# Editing a minibinder against a Streptomyces acyl carrier protein

The target is an acyl carrier protein from Streptomyces.

Target sequence: MTNHPHGQSPVAEGDVVAHLGRLLAEMLELEPELIDPDLPLSAYGIDSMTSTRLTEVLERRYEVSLRPGLLFDRPSIAEVAQEVMALLAPAPGTAAG

Starting minibinder: SNVFRELIRRLLQLRRELRRAGREGDDEELNRVIPEFLETKDEVYEVVRENPDEDQAPLRRYLLFLIEEIDERIEERRARQ

Predicted complex (target, then binder):
């Protein structure tokens, strides 16, 4: 029996990738099949306003706090998703008493 | 549908096929995909040159980015062989 607060714990990395892809496709007015999760976001020519909006949407949807400099490292969608998944992972110290 | 979008779709498909064939060592697939890419590359350059509209600039840049990415992957493979 877990002692975690109840929540939406079964978020898969693939779900985050798909969600990010749809968000980018909408923001850039591209069909979703024109977004490749392994390309760096710089391939799409996104500006700082779009990057900020994307970050805010992810932080709200997944209830995480993304580092302000995350997008400076020119991540791919897959890399952003991996960062989100790392933040959703249970914190150390959730061991049963 | 827009010719830039169609070419982007084709390049993305070719990139996926090239990456898979490379991981699997599938020389027959490489012999099919690389010539298709080279033909598509020539078409992209022609379309980009003939269509200078500023409202298409993001799509032109994406096309050119994809060509450079795929070219680099092909060159890296050839250097390893």
């Amino acid at each position: 029996m877990t002692n975690h607060p109840h929540g939406q714990s079964p978020v898969a990395e693939g779900d985050v990738v798909a969600h990010l892809g749809r968000l980018l496709a909408e923001m850039l007015e591209l069909e979703p099949e024109l977004i490749d999760p392994d390309l760096p976001l710089s391939a799409y020519g996104i500006d700082s306003m779009t990057s900020t909006r994307l970050t805010e949407v992810l932080e709200r949807r997944y209830e995480v706090s993304l580092r302000p400099g995350l997008l400076f490292d020119r991540p791919s969608i897959a890399e952003v998703a991996q960062e989100v998944m790392a933040l959703l992972a249970p914190a150390p110290g959730t061991a049963a008493g | 549908s827009n010719v830039f979008r169609e070419l982007i779709r084709r390049l993305l498909q070719l990139r996926r096929e090239l990456r898979r064939a490379g991981r699997e060592g599938d020389d027959e697939e490489l012999n099919r995909v690389i010539p298709e890419f080279l033909e598509t590359k020539d078409e992209v350059y022609e379309v980009v040159r003939e269509n200078p509209d500023e409202d298409q600039a993001p799509l032109r840049r994406y096309l050119l980015f994809l060509i450079e990415e795929i070219d680099e992957r092909i060159e890296e493979r050839r250097a390893r062989q």

Every structure and outcome described here is a computational prediction, and none has been measured.

## Round 1: Leu12Phe and Glu69Asp

Leu12, on the binder's first helix, rests against target Leu34, while Glu69, on its third, only grazes target Leu39. Changing them to phenylalanine and aspartate is predicted to be tolerated, with no real gain, so the starting design stays. Phe12 keeps the Leu34 contact, Asp69 makes no lasting one, and binder Arg5 trades its salt bridge with target Glu31 for one with Glu29. Position 12 seems to have room for a larger hydrophobic group.

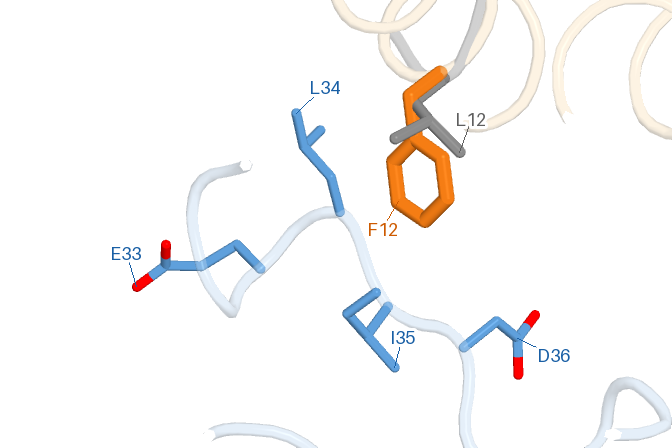
Leu12Phe near target Glu33, Leu34 and Asp36, with the old binder laid onto the new pose, the old side chain gray, the new one orange and target residues blue. The close-ups each come from a single predicted structure, whose polar contacts are dashed; the discussion ignores those that don't recur across predictions.

## Round 2: Arg5Leu, Phe65Ile and Leu66Ile

The binder's Arg5, on the first helix, pairs with target Glu31, hydrogen-bonds to the Glu29 backbone and leans on Leu34. On the third helix, Phe65 covers target Pro40 and Ala43, and Leu66 meets Leu39. The combination is predicted to be severely damaging, and no reliable complex emerges. Leucine cannot form Arg5's salt bridge, and β-branched isoleucines may fit the helix less well, but these effects cannot be separated.

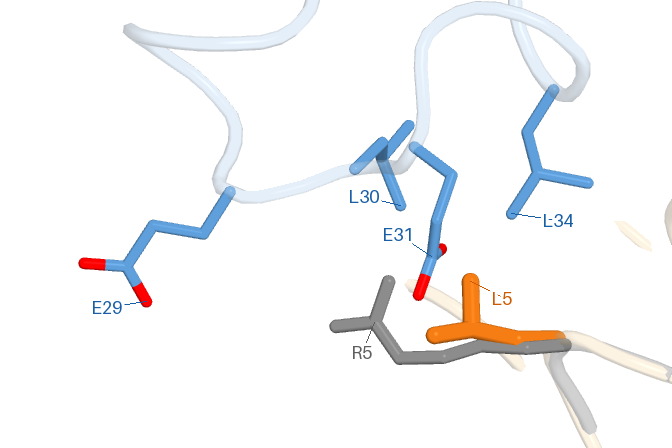
Arg5Leu near target Glu29, Glu31 and Leu34, with the variant laid onto the earlier design's pose.

## Round 3: Arg5Phe and Arg9Glu

Binder Arg5 and Arg9 lie a turn apart and form salt bridges with target Glu31 and Glu33, respectively. Replacing both is predicted to be highly damaging, leaving the binder's placement uncertain. The likely problem is electrostatic: the edits remove positive charge and add a carboxylate opposite an acidic patch.

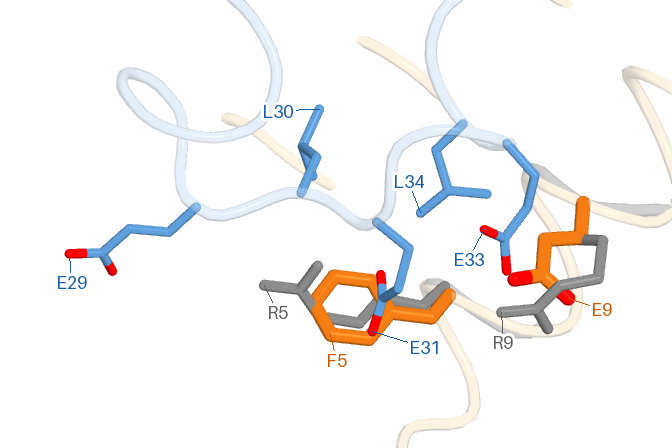
Arg5Phe and Arg9Glu near target Glu31, Glu33 and Leu34, with the variant laid onto the earlier design's pose.

## Round 4: Leu12Arg, Ile34Ala and Tyr62Leu

Binder Leu12 touches target Leu34, whereas the binder's own Ile34, on the second helix, has no regular target contact. Tyr62, on the third helix, lies against target Leu39, Ala43 and Tyr44 and hydrogen-bonds to the Leu34 backbone. Together the edits are predicted to be very damaging, and the model finds no convincing arrangement. Losing the tyrosine and putting a charge against target Leu34 are both plausible causes.

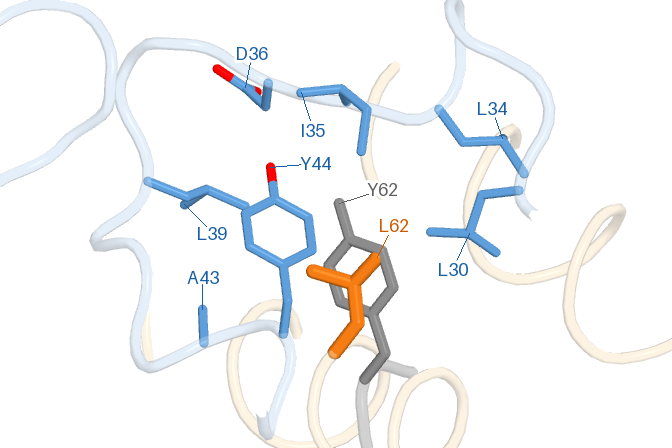
Tyr62Leu among target Leu30, Leu34, Leu39, Ala43 and Tyr44.

## Round 5: Ile8Trp, Arg9Lys and Arg15Leu

Along the binder's first helix, Ile8 touches target Leu34, Arg9 pairs with Glu33, and Arg15 pairs with Asp36 while lying across Leu39. This set is predicted to be severely damaging. Without a dependable complex to inspect, the suspects are crowding by tryptophan and the loss of Arg15's salt bridge; lysine at least preserves the charge at 9.

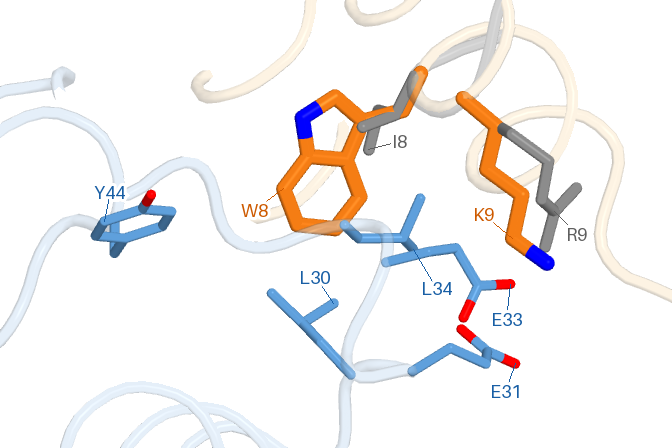
Arg9Lys and Ile8Trp near target Glu31, Glu33 and Leu34, with the variant laid onto the earlier design's pose.

## Round 6: Pro58Gln and Ile67Val

Neither Pro58 nor Ile67, both on the binder's third helix, is in steady contact with the target. Changing them is predicted to be advantageous, and the variant becomes the best design so far. Gln58 reaches target Leu28, while Val67 stays out of the interface. The new contact may help, as may relieving the helix of a proline, though a contribution from valine cannot be excluded.

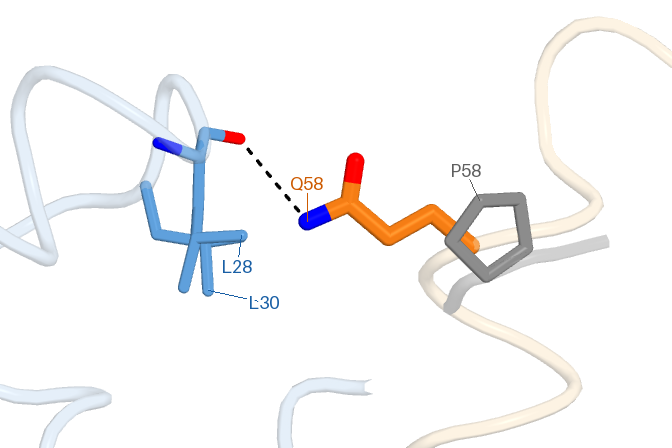
Pro58Gln beside target Leu28 and Leu30.

## Round 7: Arg5Leu, Tyr62Phe and Phe65Tyr

With Gln58 and Val67 in place, binder Arg5 pairs with target Glu31, Tyr62 hydrogen-bonds to the Leu34 backbone, and Phe65 covers Pro40 and Ala43. The three edits are predicted to be strongly damaging. Each new side chain keeps its predecessor's nonpolar contacts, but Leu5 has no salt bridge and Phe62 no hydrogen bond. This suggests that packing alone is not enough here.

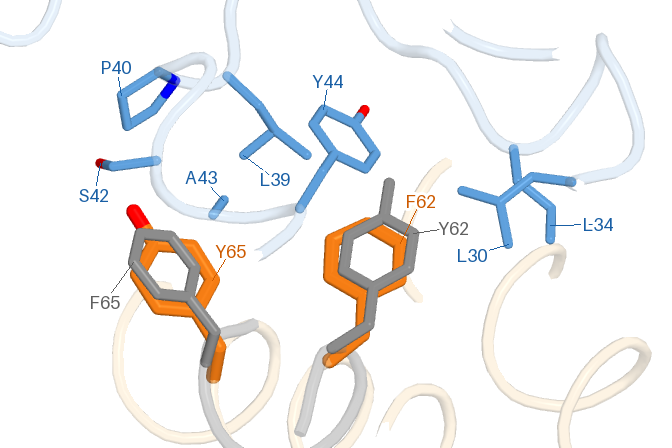
Tyr62Phe and Phe65Tyr near target Leu34, Leu39, Pro40, Ala43 and Tyr44.

## Round 8: Arg9Glu, Arg16Tyr and Tyr62Arg

In the best design so far, Arg9 pairs with target Glu31 and Glu33, Arg16 on the same helix pairs with Asp36, and Tyr62 sits against Leu39, Ala43 and Tyr44. The prediction is that these edits are severely damaging, with no trustworthy binding mode. They probably upset both kinds of surface, stripping positive charge from the acidic residues and pushing it into a hydrophobic patch.

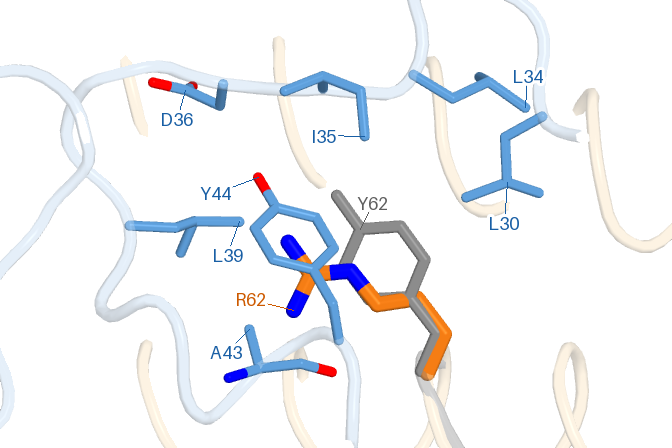
Tyr62Arg near target Leu34, Leu39, Ala43 and Tyr44, with the variant laid onto the earlier design's pose.

## Round 9: Arg5Lys and Leu12Gln

Binder Arg5 contacts target Glu31 and Leu34, and Leu12 lies against Leu34 and Asp36. This pair of edits is predicted to be very damaging. Lys5 still touches Leu34 but forms no salt bridge, and Gln12 exchanges its packing for a hydrogen bond to the Leu34 backbone. That bond may be poor compensation for lost hydrophobic cover, although either edit could be responsible.

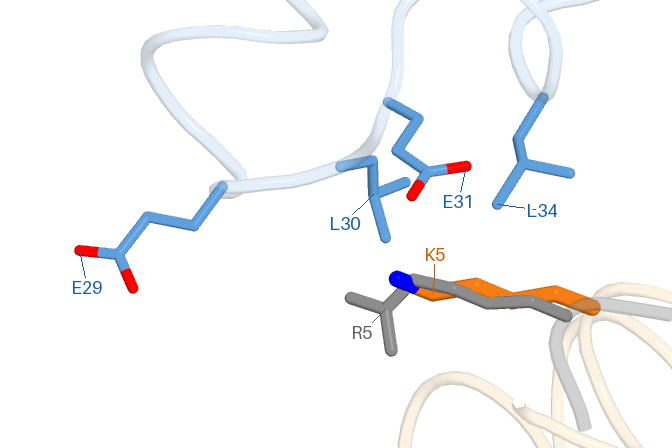
Arg5Lys near target Glu29, Glu31 and Leu34.

## Round 10: Arg9Lys, Tyr62Phe and Phe65Tyr

The aromatic exchange at binder 62 and 65, which face target Leu39 through Tyr44, now accompanies an edit to Arg9, the partner of target Glu31 and Glu33. The result is predicted to be damaging, though less so than round 7. Lys9 touches Glu33 and Leu34 without a salt bridge, Phe62 loses the backbone hydrogen bond and Ala43, and Tyr65 loses Pro40. Keeping Arg5 may explain the milder loss.

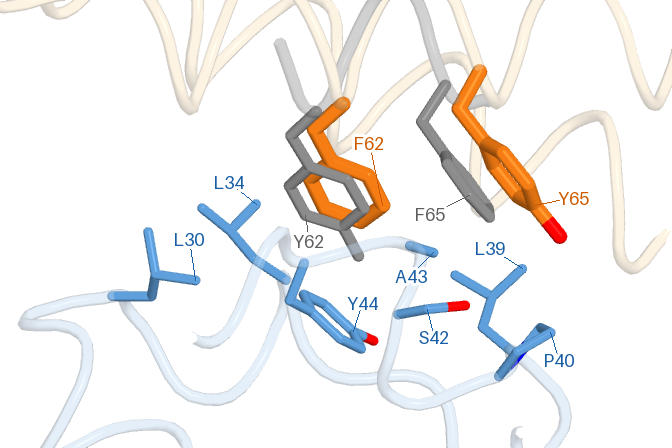
Tyr62Phe and Phe65Tyr facing target Leu34, Leu39, Pro40, Ala43 and Tyr44.

## Round 11: Arg5Lys, Arg9Leu and Glu69Tyr

Binder Arg5 and Arg9 share target Glu31 and Leu34, with Arg9 also reaching Glu33; Glu69 has no consistent partner. These edits are predicted to be advantageous, and all three pass into the best design so far. Lys5 now pairs with both glutamates, Leu9 lies against Glu33 and Leu34, and Tyr69 extends the interface over Leu39 and Pro40.

The work seems better divided, with 5 supplying charge and 9 hydrophobic contact, though no edit can be credited alone. Since lysine can serve at 5, suspicion for round 9 shifts toward Leu12Gln.

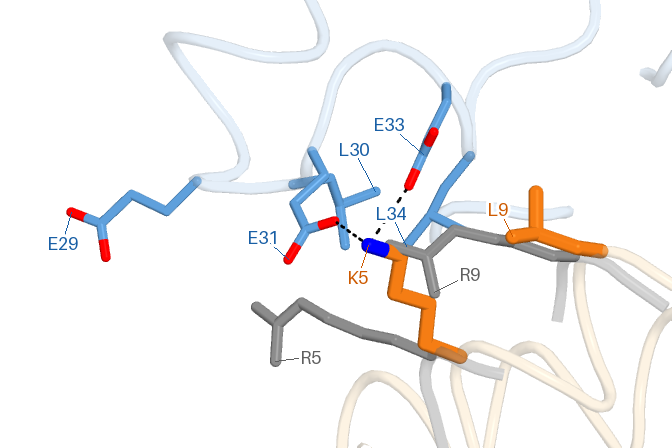
Arg5Lys and Arg9Leu near target Glu31, Glu33 and Leu34.

## Round 12: Leu9Arg, Gln58Leu and Leu66Lys

Binder Leu9 touches target Glu33 and Leu34, Gln58 now hydrogen-bonds to the Leu28 backbone and meets Leu30, and Leu66 rests on Leu39. Severely damaging is the predicted verdict, and the complex is no longer well defined. Arginine at 9 was workable earlier, so the likelier causes are a charge against Leu39 or the changed side chain at 58.

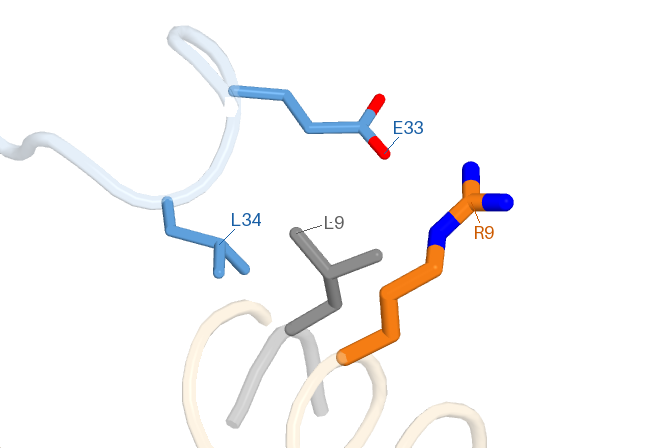
Leu9Arg beside target Glu33 and Leu34, with the variant laid onto the earlier design's pose.

## Round 13: Arg15Leu and Leu66Arg

Binder Arg15 and Leu66 both touch target Leu39, and Arg15 also engages Asp36 and the Asp38 backbone. Exchanging their side chains is predicted to be highly damaging and yields no credible docking. The composition is unchanged, so placement appears to matter: the charge leaves the aspartates for a site that faces a leucine.

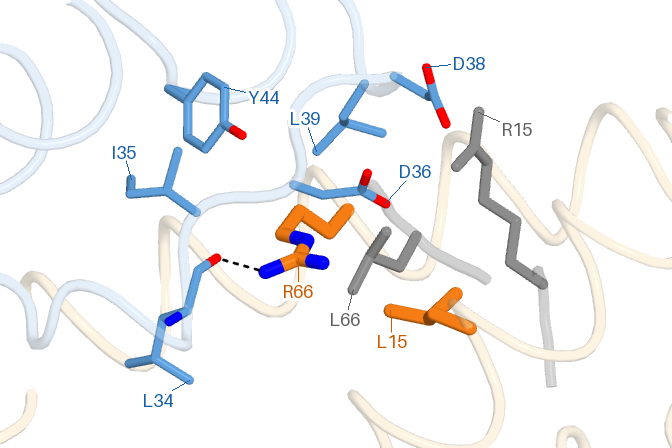
Arg15Leu and Leu66Arg near target Asp36, Asp38, Leu39 and Tyr44.

## Round 14: Leu9Ile, Gln58Ser and Phe65Leu

Binder Leu9 lies on target Glu33 and Leu34, Gln58 on Leu28 and Leu30, and Phe65 on Pro40, Ser42 and Ala43. This set is predicted to be advantageous and is carried forward. Ile9 keeps Leu34, Ser58 retains the Leu28 backbone hydrogen bond and adds one to Glu29, and Leu65 merely brushes Ala43 through Gly45.

Elsewhere, binder Arg61 gains a hydrogen bond to the target Gly45 backbone, Tyr62 reaches Leu30 and Tyr69 reaches Ala43, although Arg19 lets go of Asp38. Smaller side chains at 58 and 65 may let the third helix settle more closely.

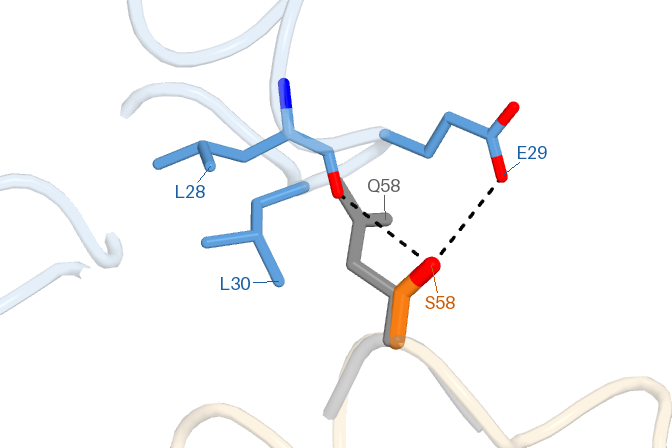
Gln58Ser beside target Leu28, Glu29 and Leu30, with the old binder laid onto the new pose.

## Round 15: Arg16Gln, Ser58Lys and Leu65Ile

Binder Arg16 pairs with target Asp36, Ser58 hydrogen-bonds to Leu28 and Glu29, and Leu65 skims the surface near Ala43. The edits are predicted to be strongly damaging, and the binder shifts on the target. Gln16 holds Asp36 by a hydrogen bond only, Ile65 touches Ala43, and Lys58 forms a salt bridge with Glu29 but loses Leu28. The new ion pair seems unable to offset the weakened Asp36 interaction and altered seating.

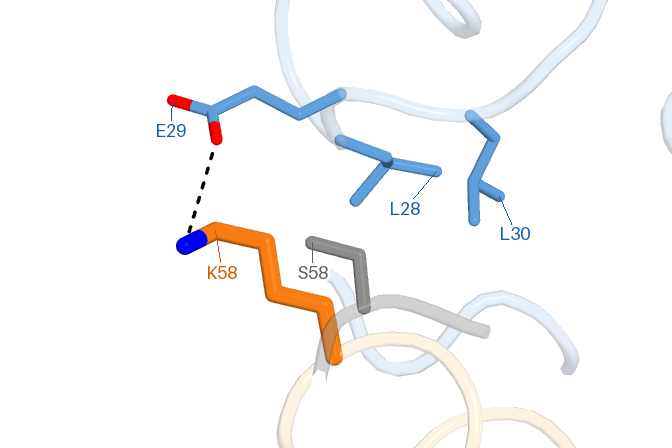
Ser58Lys beside target Leu28, Glu29 and Leu30.

## Round 16: Arg15Phe and Arg16Tyr

Both of these binder arginines pair with target Asp36, and Arg15 also hydrogen-bonds to the Asp38 backbone. Making them aromatic is predicted to be very damaging. Phe15 lies across Asp36, Asp38 and Leu39, while Tyr16 finds no stable partner. Binder Arg19 regains Asp38, but covering Asp36 while removing its countercharges is probably costly.

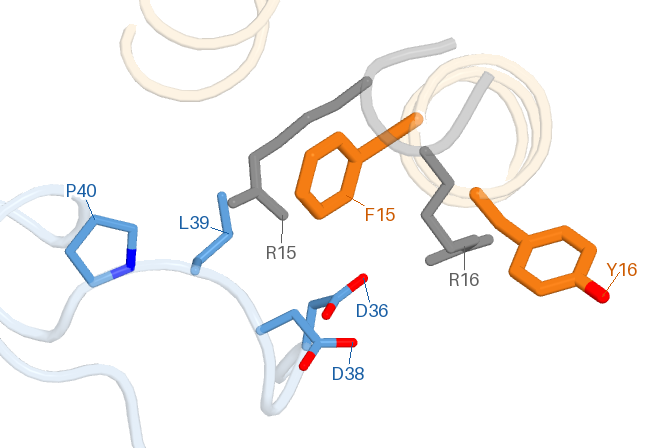
Arg15Phe and Arg16Tyr near target Asp36, Asp38 and Leu39.

## Round 17: Lys5Ala, Glu29Ala and Tyr62Leu

Binder Lys5 pairs with target Glu31 and Glu33, and Tyr62 contacts Leu30, Leu34 and Tyr44. The binder's own Glu29, on the second helix, makes no persistent target contact. The combination is predicted to be severely damaging, with the binding geometry unresolved. Removing an anchor from each contacting helix is the likely explanation.

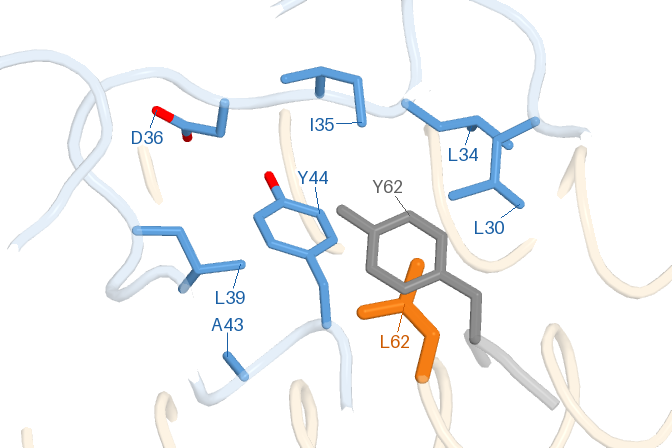
Tyr62Leu near target Leu30, Leu34, Leu39 and Tyr44.

## Round 18: Leu12Met, Tyr62Leu and Leu65Phe

Binder Leu12 touches target Asp36, Tyr62 holds the Leu34 backbone between Leu30 and Tyr44, and Leu65 lightly touches Ala43. These edits are predicted to be highly damaging. Met12 adds Leu34 and Phe65 recovers Pro40, but Leu62 meets only Ala43 and Tyr44, and Ser58 loses target Glu29. Phenylalanine at 65 served in earlier designs and methionine is a mild change, so the missing tyrosine is the leading suspect.

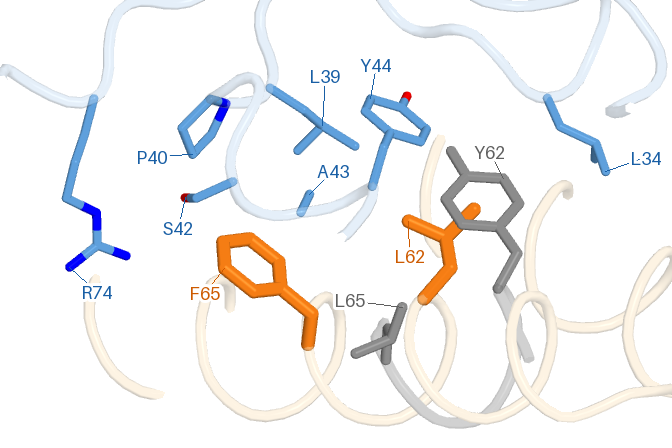
Tyr62Leu and Leu65Phe near target Leu34, Pro40, Ala43 and Tyr44.

## Round 19: Ile9Phe and Ser58Ala

Binder Ile9 rests on target Leu34, and Ser58 hydrogen-bonds to the Leu28 backbone and Glu29. The pair is predicted to be tolerated, about level with the best design so far, which is kept. Phe9 touches Glu33 and Leu34, while Ala58 still meets Glu29 without hydrogen bonding. Small size may matter more than the hydroxyl at 58, unless Phe9 is masking a loss.

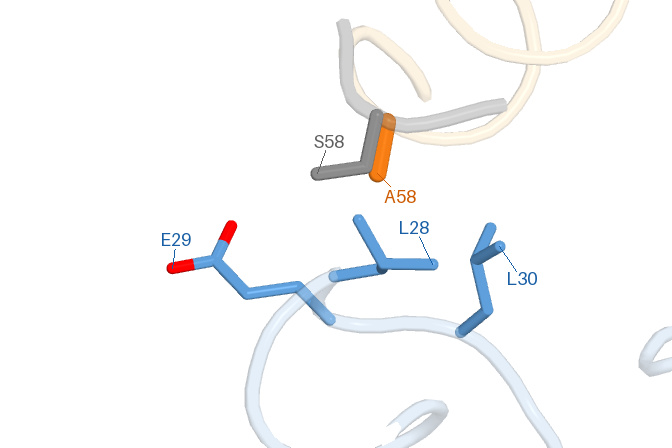
Ser58Ala beside target Leu28, Glu29 and Leu30.

## What this target wants from a binder

The best design overall comes from round 14 and carries Arg5Lys, Arg9Ile, Pro58Ser, Phe65Leu, Ile67Val and Glu69Tyr. It is predicted to be a large improvement on the start, with a confidently modelled interface.

Final sequence: SNVFKELIIRLLQLRRELRRAGREGDDEELNRVIPEFLETKDEVYEVVRENPDEDQASLRRYLLLLVEYIDERIEERRARQ

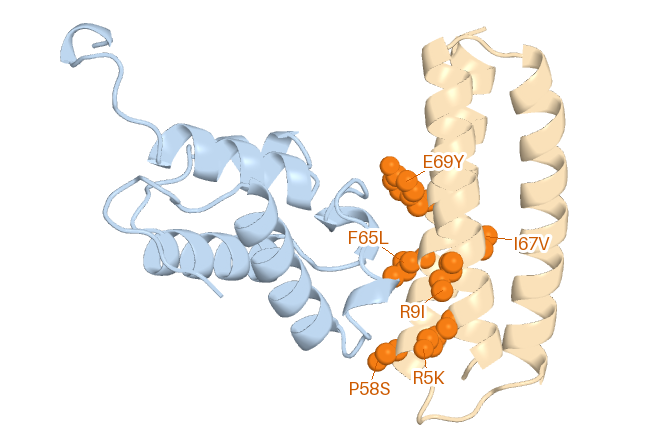
The whole final complex, with the target pale blue, the binder pale orange and side chains that differ from the start as orange spheres.

Because every round combines edits, preferences at single positions remain inferences. On the binder's first helix, the predictions favor positive charge on either side of a hydrophobic strip. Lysine or arginine at 5 faces target Glu31 and Glu33, Arg15 and Arg16 hold Asp36, and nonpolar residues at 8, 9 and 12 cover the stretch around Leu34. Positions 9 and 12 appear to accept phenylalanine.

On the third helix, the predictions favor Tyr62, whose ring fits among target Leu30, Leu34 and Tyr44 while its hydroxyl can reach the Leu34 backbone; every variant replacing it fares worse. They also favor Leu66 against target Leu39, tyrosine at 69 over Leu39 and Pro40, a small residue at 58 and leucine at 65, with Arg61 reaching the target backbone at Tyr44 and Gly45.

The predictions argue against removing the charge at binder 5, 15 or 16, placing an acid at 9, or putting polar or charged side chains at 12 or 66. Extra packing does not appear to make up for losing these salt bridges or the tyrosine at 62.